Side-chain chemistry at a minibinder interface with the PB1 domain of MEK5

A site that mixes greasy and charged side chains poses a chemical problem: a binder must cover the nonpolar surface without depriving the neighbouring polar groups of water or of partners to replace it. The PB1 domain of human dual specificity mitogen-activated protein kinase kinase 5 (MEK5) presents such a site, a helical face with an adjoining loop.

The target sequence is: VIRIKIPNSGAVDWTVHSGPQLLFRDVLDVIGQVLPEATTTAFEYEDEDGDRITVRSDEEMKAMLSYYYSTVMEQQVNGQLIEPLQIFPRAC

The starting design, a helical minibinder of 91 residues, is: SNKETLALMKQLVDDVMNEGRKLAEDFAARKGLTGGVGEARIASLVLDAKVFAQWFAPQFIKNHPNASFEKAYDDIYKKALDEFREYLRRQ

Predicted starting complex, target first:
Amino acid sequence: VIRIKIPNSGAVDWTVHSGPQLLFRDVLDVIGQVLPEATTTAFEYEDEDGDRITVRSDEEMKAMLSYYYSTVMEQQVNGQLIEPLQIFPRAC
Amino acid sequence: SNKETLALMKQLVDDVMNEGRKLAEDFAARKGLTGGVGEARIASLVLDAKVFAQWFAPQFIKNHPNASFEKAYDDIYKKALDEFREYLRRQ
């Protein structure tokens, strides 16, 4: 589940059914459906230190997914609730 | 134990990456990618293989809470690599 945080509003949860590899363009397309009035060409996530990291390409998308899935591995093994991956759209 | 299970999951990820590298090298050769371009593509594909393994391994525990990860190791490995091979065919 990817949670898309919307400025001055709540969030939209997207359940990804496409398997382990998610393309950067697919995420931008979903953001565009959620925020049709905005032009979105990038988004951010937070690392374990709380620092915002920008995703602008498939390569940066892969790095984000690898980080997130390593967290899921630990949460699953420890019987913890699996947190959604939060992303923050970045306006042009 | 949870610690032993996590270690096995990390080892599985490493094993998938190692075989994934061989598959990625073969892919680059078939596409005629050489030099730095080839090396960059191989590294990118190895990261894809890593993500595939990191996705499938925890799903096994979720879907089979009473089963041993150790006993399912080879099945999970095969599943991750089969999906990665299919991904390579689409590239």
């Amino acid at each position: 589940v990817i949670r898309i945080k919307i400025p001055n509003s709540g969030a939209v949860d997207w359940t990804v059914h496409s398997g382990p590899q998610l393309l950067f363009r697919d995420v931008l397309d979903v953001i565009g459906q959620v925020l049709p009035e905005a032009t979105t060409t990038a988004f951010e996530y937070e690392d374990e230190d709380g620092d915002r990291i920008t995703v602008r390409s498939d390569e940066e998308m892969k790095a984000m997914l690898s980080y997130y899935y390593s967290t899921v591995m630990e949460q699953q093994v420890n019987g913890q609730l699996i947190e959604p991956l939060q992303i923050f759209p970045r306006a042009c | 134990s949870n610690k032993e299970t996590l270690a096995l999951m990390k080892q599985l990820v490493d094993d998938v990456m190692n075989e994934g590298r061989k598959l990625a090298e073969d892919f680059a050769a078939r596409k005629g990618l050489t030099g730095g371009v080839g090396e960059a593509r191989i590294a990118s594909l190895v990261l894809d293989a890593k993500v595939f393994a990191q996705w499938f391994a925890p799903q096994f525990i979720k879907n089979h809470p009473n089963a041993s990860f150790e006993k399912a190791y080879d099945d999970i490995y095969k599943k991750a690599l089969d999906e990665f091979r299919e991904y390579l065919r689409r590239q």

Both the structures and the direction of each change in binding are computational predictions, unconfirmed by measurement.

In the starting model, the binder's second helix lies along the target's helical face from Glu59 to Gln76 and meets the target loop of Gly19, Pro20 and Gln21. The first helix covers target Met73, Glu74 and Val77, while the third reaches target Gln21. All mutations are in the binder, and each variant is made from and compared with the running best, initially the starting design.

Lys10Arg is predicted to be neutral. In the first helix, binder Lys10 only grazes target Met73, whereas arginine forms a salt bridge with target Glu74, and binder Leu6 loses contact with target Met73. An ion pair may gain little when both charges can already be solvated by water. The starting design remains the running best.

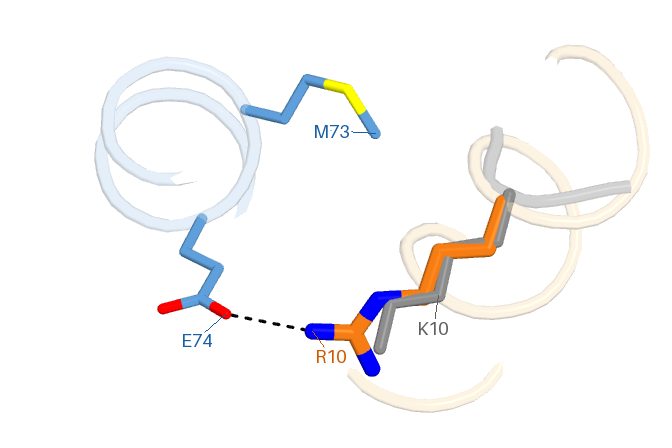
Lys10Arg beside target Met73 and Glu74, with the old side chain in gray, the new one in orange and target residues in blue. These views use one predicted model apiece and draw its polar contacts as dashes; the text counts only contacts that most of the models share.

Tyr87Phe is predicted to be slightly helpful and is carried forward. Either ring, projecting from the third helix, rests against target Gln21, so the hydroxyl appears dispensable. Binder Asn2 also gains a hydrogen bond to target Asn78, although this distant change does not clearly explain the benefit.

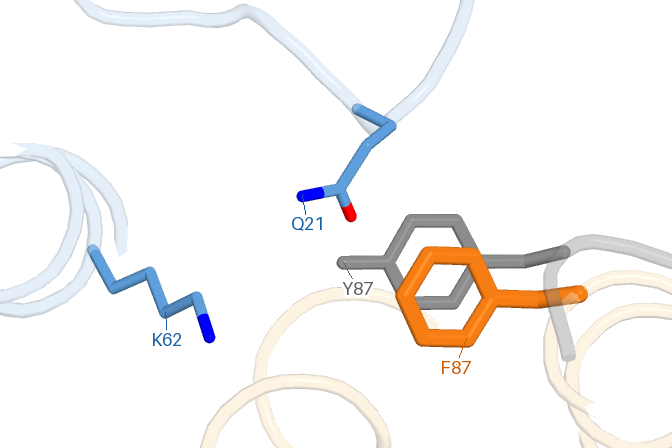
Tyr87Phe with target Gln21 and Lys62.

Leu47Asp is predicted to be harmless, but brings no gain and is not kept. In the second helix, leucine's contact with target Lys62 gives way to a carboxylate near the like charge of target Glu59, and the hydrogen bond from binder Lys50 to target Ser66 disappears. These changes look unfavorable, and the contacts do not explain why they are tolerated.

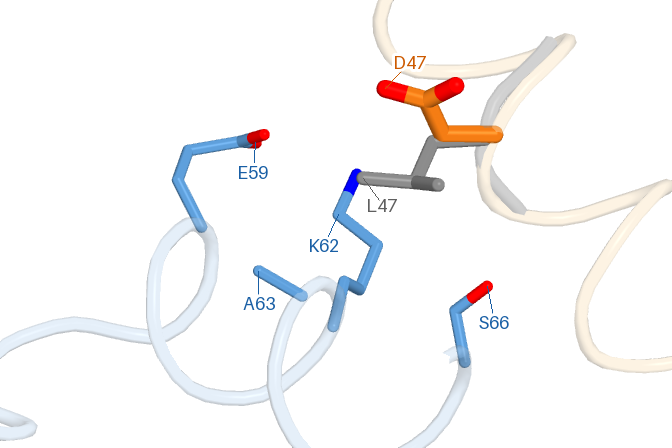
Leu47Asp among target Glu59, Lys62, Ala63 and Ser66.

For Lys10Arg + Leu47Met, the predicted effect is neutral. Binder Arg10 again pairs with target Glu74, and methionine takes over leucine's nonpolar contact with target Lys62, while binder Ser44 loses its hydrogen bond to target Glu59. The gains and losses may roughly cancel, and the running best is unchanged.

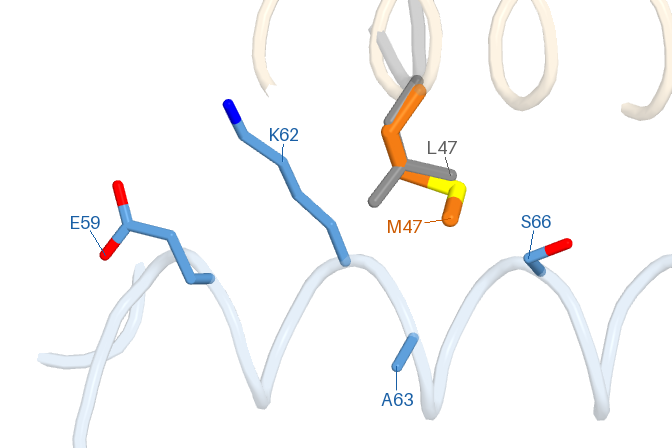
Leu47Met among target Glu59, Lys62, Ala63 and Ser66.

Leu6Tyr + Met9Val is predicted to be deleterious and is set aside. Tyrosine keeps leucine's contacts with target Met73 and Glu74, but valine reaches only target Met73, where methionine also covers target Val77. Binder Val13 loses contact with target Met73 as well. Thinner nonpolar coverage by the first helix is a plausible cause, though neither mutation is tested alone.

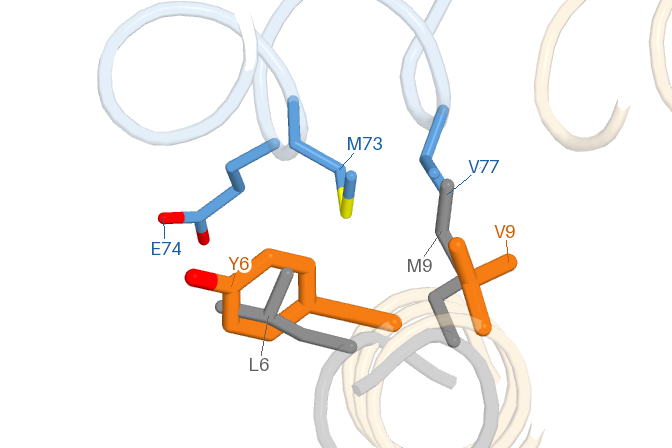
Leu6Tyr + Met9Val opposite target Met73, Glu74 and Val77.

Asp48Gln is predicted to be beneficial and joins Tyr87Phe in the running best. In the second helix, aspartate forms a salt bridge with target Lys62. Glutamine gives up that pairing, still lies against the lysine, and hydrogen-bonds to the backbone of target Pro20. Its longer side chain ends in an amide that can donate to a backbone carbonyl, as a carboxylate cannot, and this link to the loop seems to be worth more than the charge.

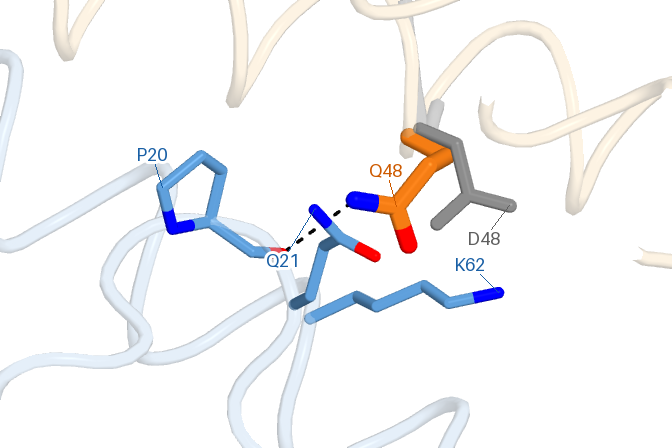
Asp48Gln with target Pro20, Gln21 and Lys62.

Ser44His + Leu47Trp is predicted to be very harmful and is discarded. In the running best, binder Ser44 hydrogen-bonds to target Glu59 and Lys62, and binder Leu47 leans on the same lysine. The variant cannot be placed reliably on the target, so its contacts are unknown. Crowding by large rings one helical turn apart is a possible reason.

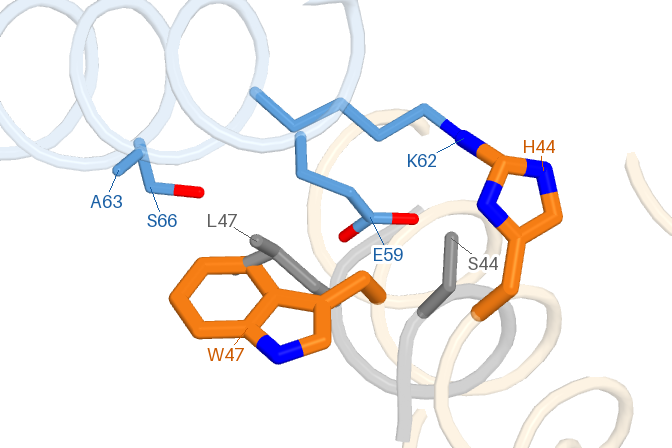
Ser44His + Leu47Trp with target Glu59, Lys62, Ala63 and Ser66.

Asn2Met + Trp55His is predicted to be strongly deleterious and is not retained. Before mutation, binder Asn2 touches target Val77, and binder Trp55 spans target Gly19, Pro20 and Tyr69. Afterwards, the modelled arrangement is too uncertain to interpret. Histidine may be too small and polar to bridge loop and helix as the indole does, but a contribution from position 2 cannot be excluded.

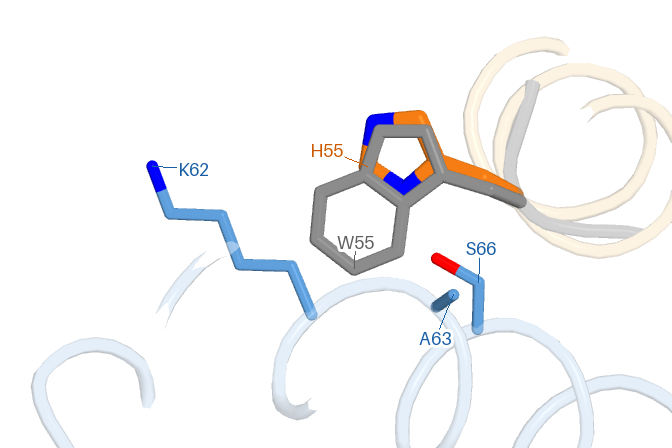
Trp55His, with the old binder laid onto the new pose and target Lys62, Ala63 and Ser66 drawn.

Leu47Met + Pro58Ile is predicted to be helpful, and both mutations enter the running best. Methionine preserves the contact with target Lys62. Binder Pro58 touches target Val72, Met73 and Gln76, whereas isoleucine sits against target Tyr69, Val72 and Met73, a more hydrophobic set. Binder Gln54 also trades a hydrogen bond with target Ser66 for one with target Ser70. Isoleucine may both fill the patch better and steady the second helix by restoring a backbone NH. The earlier neutral variant containing Leu47Met points toward position 58, without isolating it.

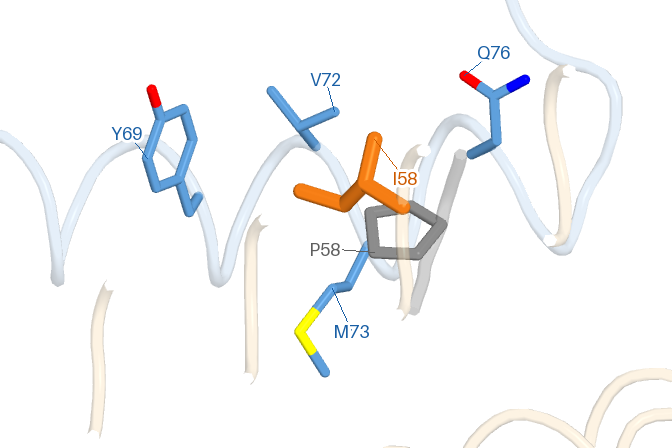
Pro58Ile against target Tyr69, Val72, Met73 and Gln76.

Phe52Met is predicted to be neutral, so phenylalanine stays. Both side chains reach from the second helix to target Pro20 and Gln21, suggesting that this part of the loop accepts nonpolar bulk with or without a ring. Elsewhere, binder Ile58 gains contact with target Gln76 as binder Met9 loses target Val77.

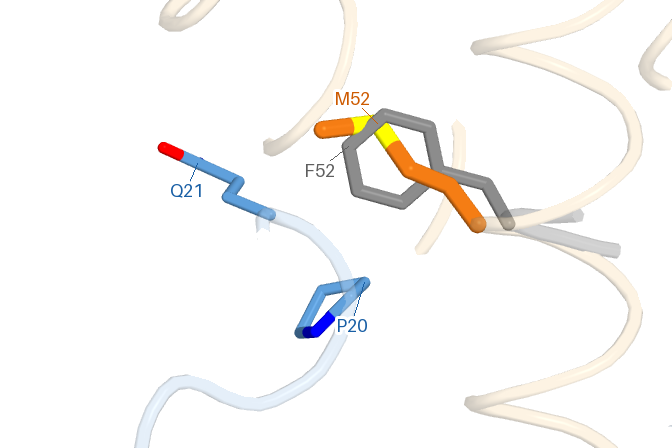
Phe52Met beside target Pro20 and Gln21.

With Lys10Arg + Ala57Val, the predicted effect is slightly beneficial, and both are kept. Arginine replaces lysine's glancing contacts with a salt bridge to target Glu74. In the second helix, binder Ala57 has no persistent target contact, while valine just reaches target Met73. Neighbouring binder Ile58 now meets target Gln76 and forms a backbone hydrogen bond with it. Since Lys10Arg alone is neutral in the starting design, the extra nonpolar bulk at position 57 is the likelier contributor.

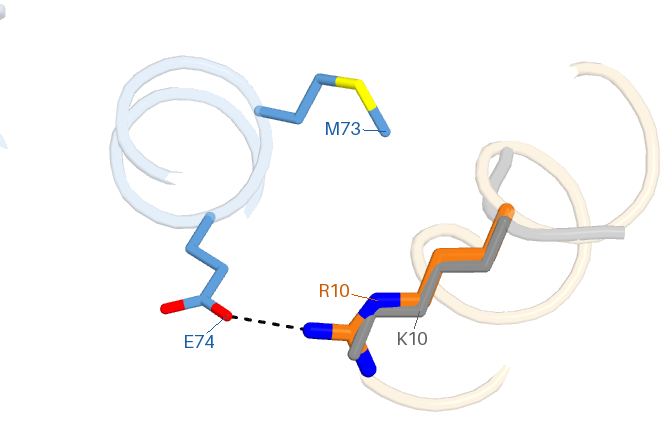
Lys10Arg with target Met73 and Glu74.

Arg90Gln is predicted to be harmless and leaves the running best as it is. Arginine in the third helix hydrogen-bonds to target Gln21, which the shorter glutamine only brushes. That bond apparently adds little, perhaps because water can replace it.

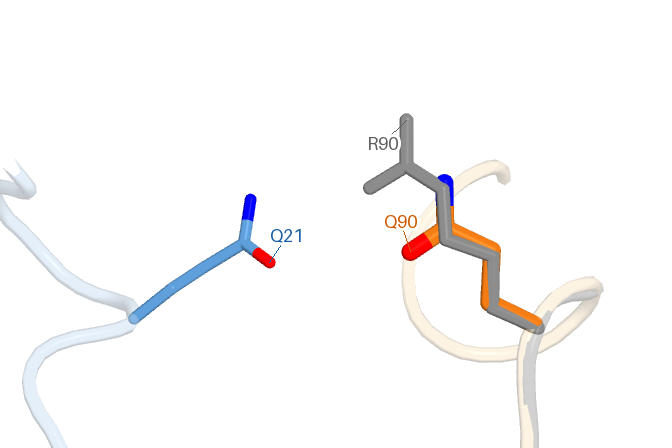
Arg90Gln near target Gln21.

Phe56Val is predicted to be slightly helpful and is carried forward. Although binder Phe56 touches target Pro20 in the starting design, neither residue at this second-helix position contacts the target consistently in the present background. Binder Val57 settles against target Met73, and binder Arg90 loses its bond to target Gln21. The benefit may be indirect, and the contacts do not establish its cause.

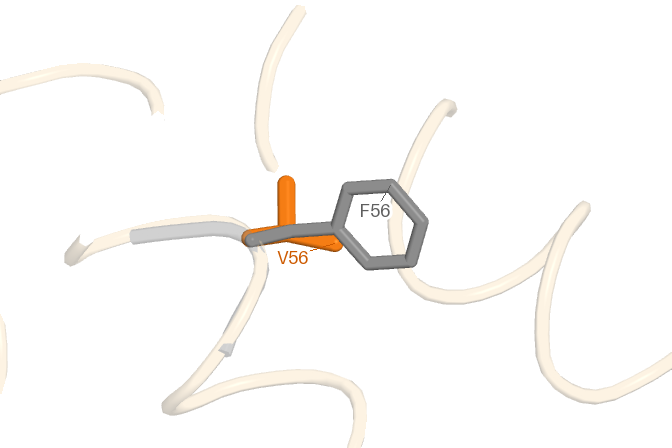
Phe56Val, with no target residue close enough to be drawn.

Val51Arg is predicted to be severely harmful and is dropped. Valine, in the middle of the second helix, nestles among target Pro20, Leu65, Ser66 and Tyr69. Arginine instead lies along target Pro20 and Lys62 and hydrogen-bonds to the backbone of target Gly19, Pro20 and Leu22, while binder Gln48 and Gln54 lose packing against the target helix. The new bonds probably cannot repay the cost of putting a long, charged side chain in a compact, largely nonpolar space.

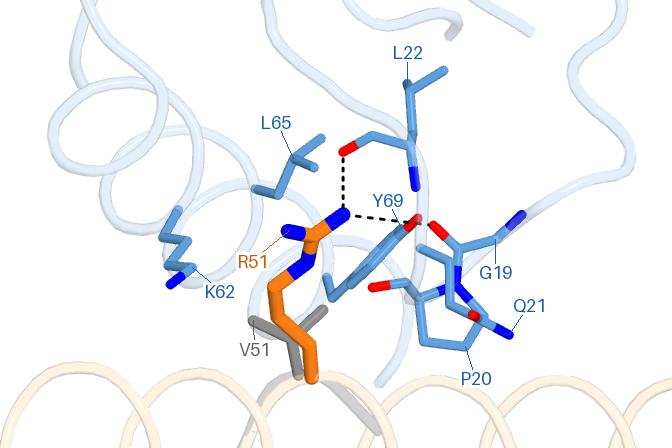
Val51Arg among target Gly19, Pro20, Gln21, Leu22, Lys62, Leu65 and Tyr69.

Ser44His is predicted to be neutral and is not adopted. Serine's hydrogen bonds to target Glu59 and Lys62 give way to a ring contact with target Asp58. Binder Met47 and Gln48 gain interactions with target Lys62, which may compensate. This tolerance suggests that the large loss with Ser44His + Leu47Trp arises from the tryptophan or from the combination, although the backgrounds differ.

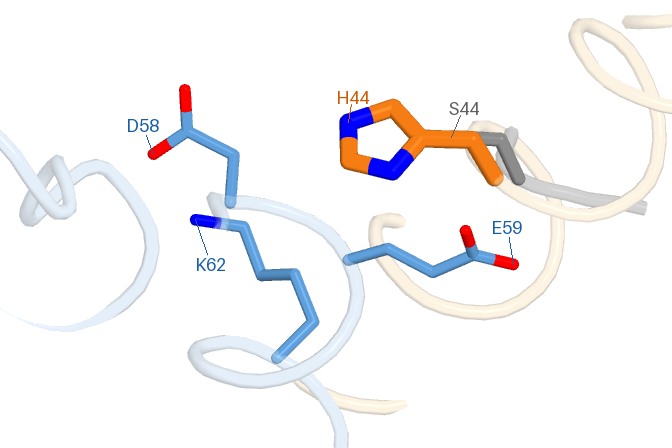
Ser44His beside target Asp58, Glu59 and Lys62.

Arg10Lys is predicted to be harmless, with no gain to displace arginine. The salt bridge to target Glu74 disappears, leaving lysine in faint contact with that residue and target Met73. This agrees with the neutral Lys10Arg variant and supports the inference that the ion pair contributes little.

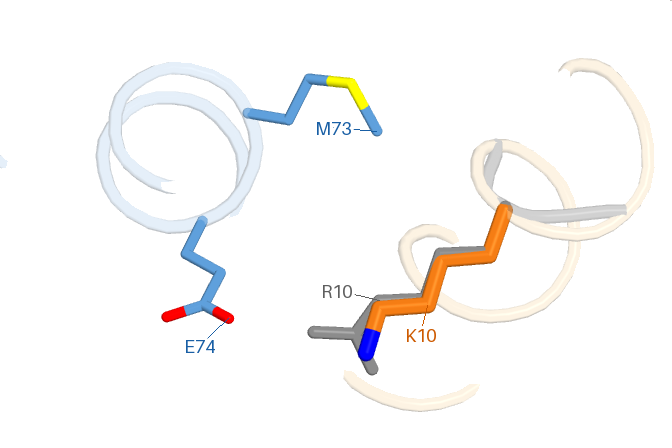
Arg10Lys beside target Met73 and Glu74.

The overall best design carries Lys10Arg + Leu47Met + Asp48Gln + Phe56Val + Ala57Val + Pro58Ile + Tyr87Phe. It is predicted to bind far better than the starting design, and its interface is modelled with confidence.

Its sequence is: SNKETLALMRQLVDDVMNEGRKLAEDFAARKGLTGGVGEARIASLVMQAKVFAQWVVIQFIKNHPNASFEKAYDDIYKKALDEFREFLRRQ

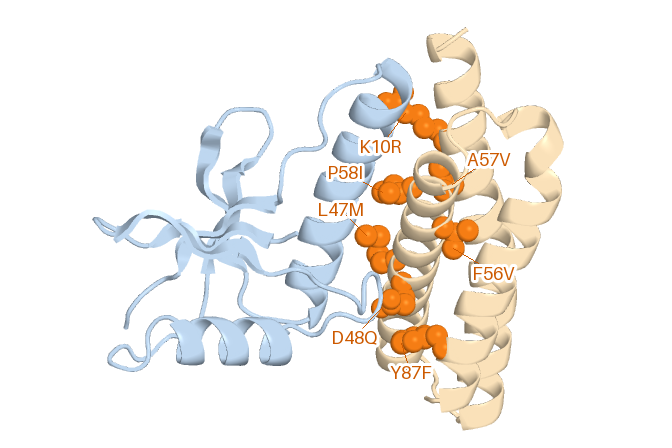
The whole final complex, with the target in pale blue, the binder in pale orange and side chains that differ from the start as orange spheres.

The predictions favor an interface carried mainly by the binder's second helix. It places a compact nonpolar residue at position 51 between the target's loop and helix, a broad aromatic at 55 across target Gly19, Pro20 and Tyr69, and phenylalanine or methionine at 52 against the loop. Branched hydrophobic residues at binder positions 57 and 58 appear to suit the patch around target Met73, though each is introduced alongside another mutation. In the first helix, binder Leu6 and Met9 extend this coverage to target Val77.

Among polar groups, the predictions favor a neutral hydrogen-bond donor at binder position 48 that reaches the backbone of target Pro20. Binder Lys50 and Gln54 bond to the serines of the target helix, but no variant tests them, while the polar contacts of binder positions 10, 44 and 90 appear optional. Valine at binder position 56 and phenylalanine at 87 are mildly preferred. The changes to avoid are a long, charged residue at position 51 and the pairs that put large rings at both 44 and 47, shrink the aromatic at 55 while altering position 2, or shorten position 9 while enlarging position 6.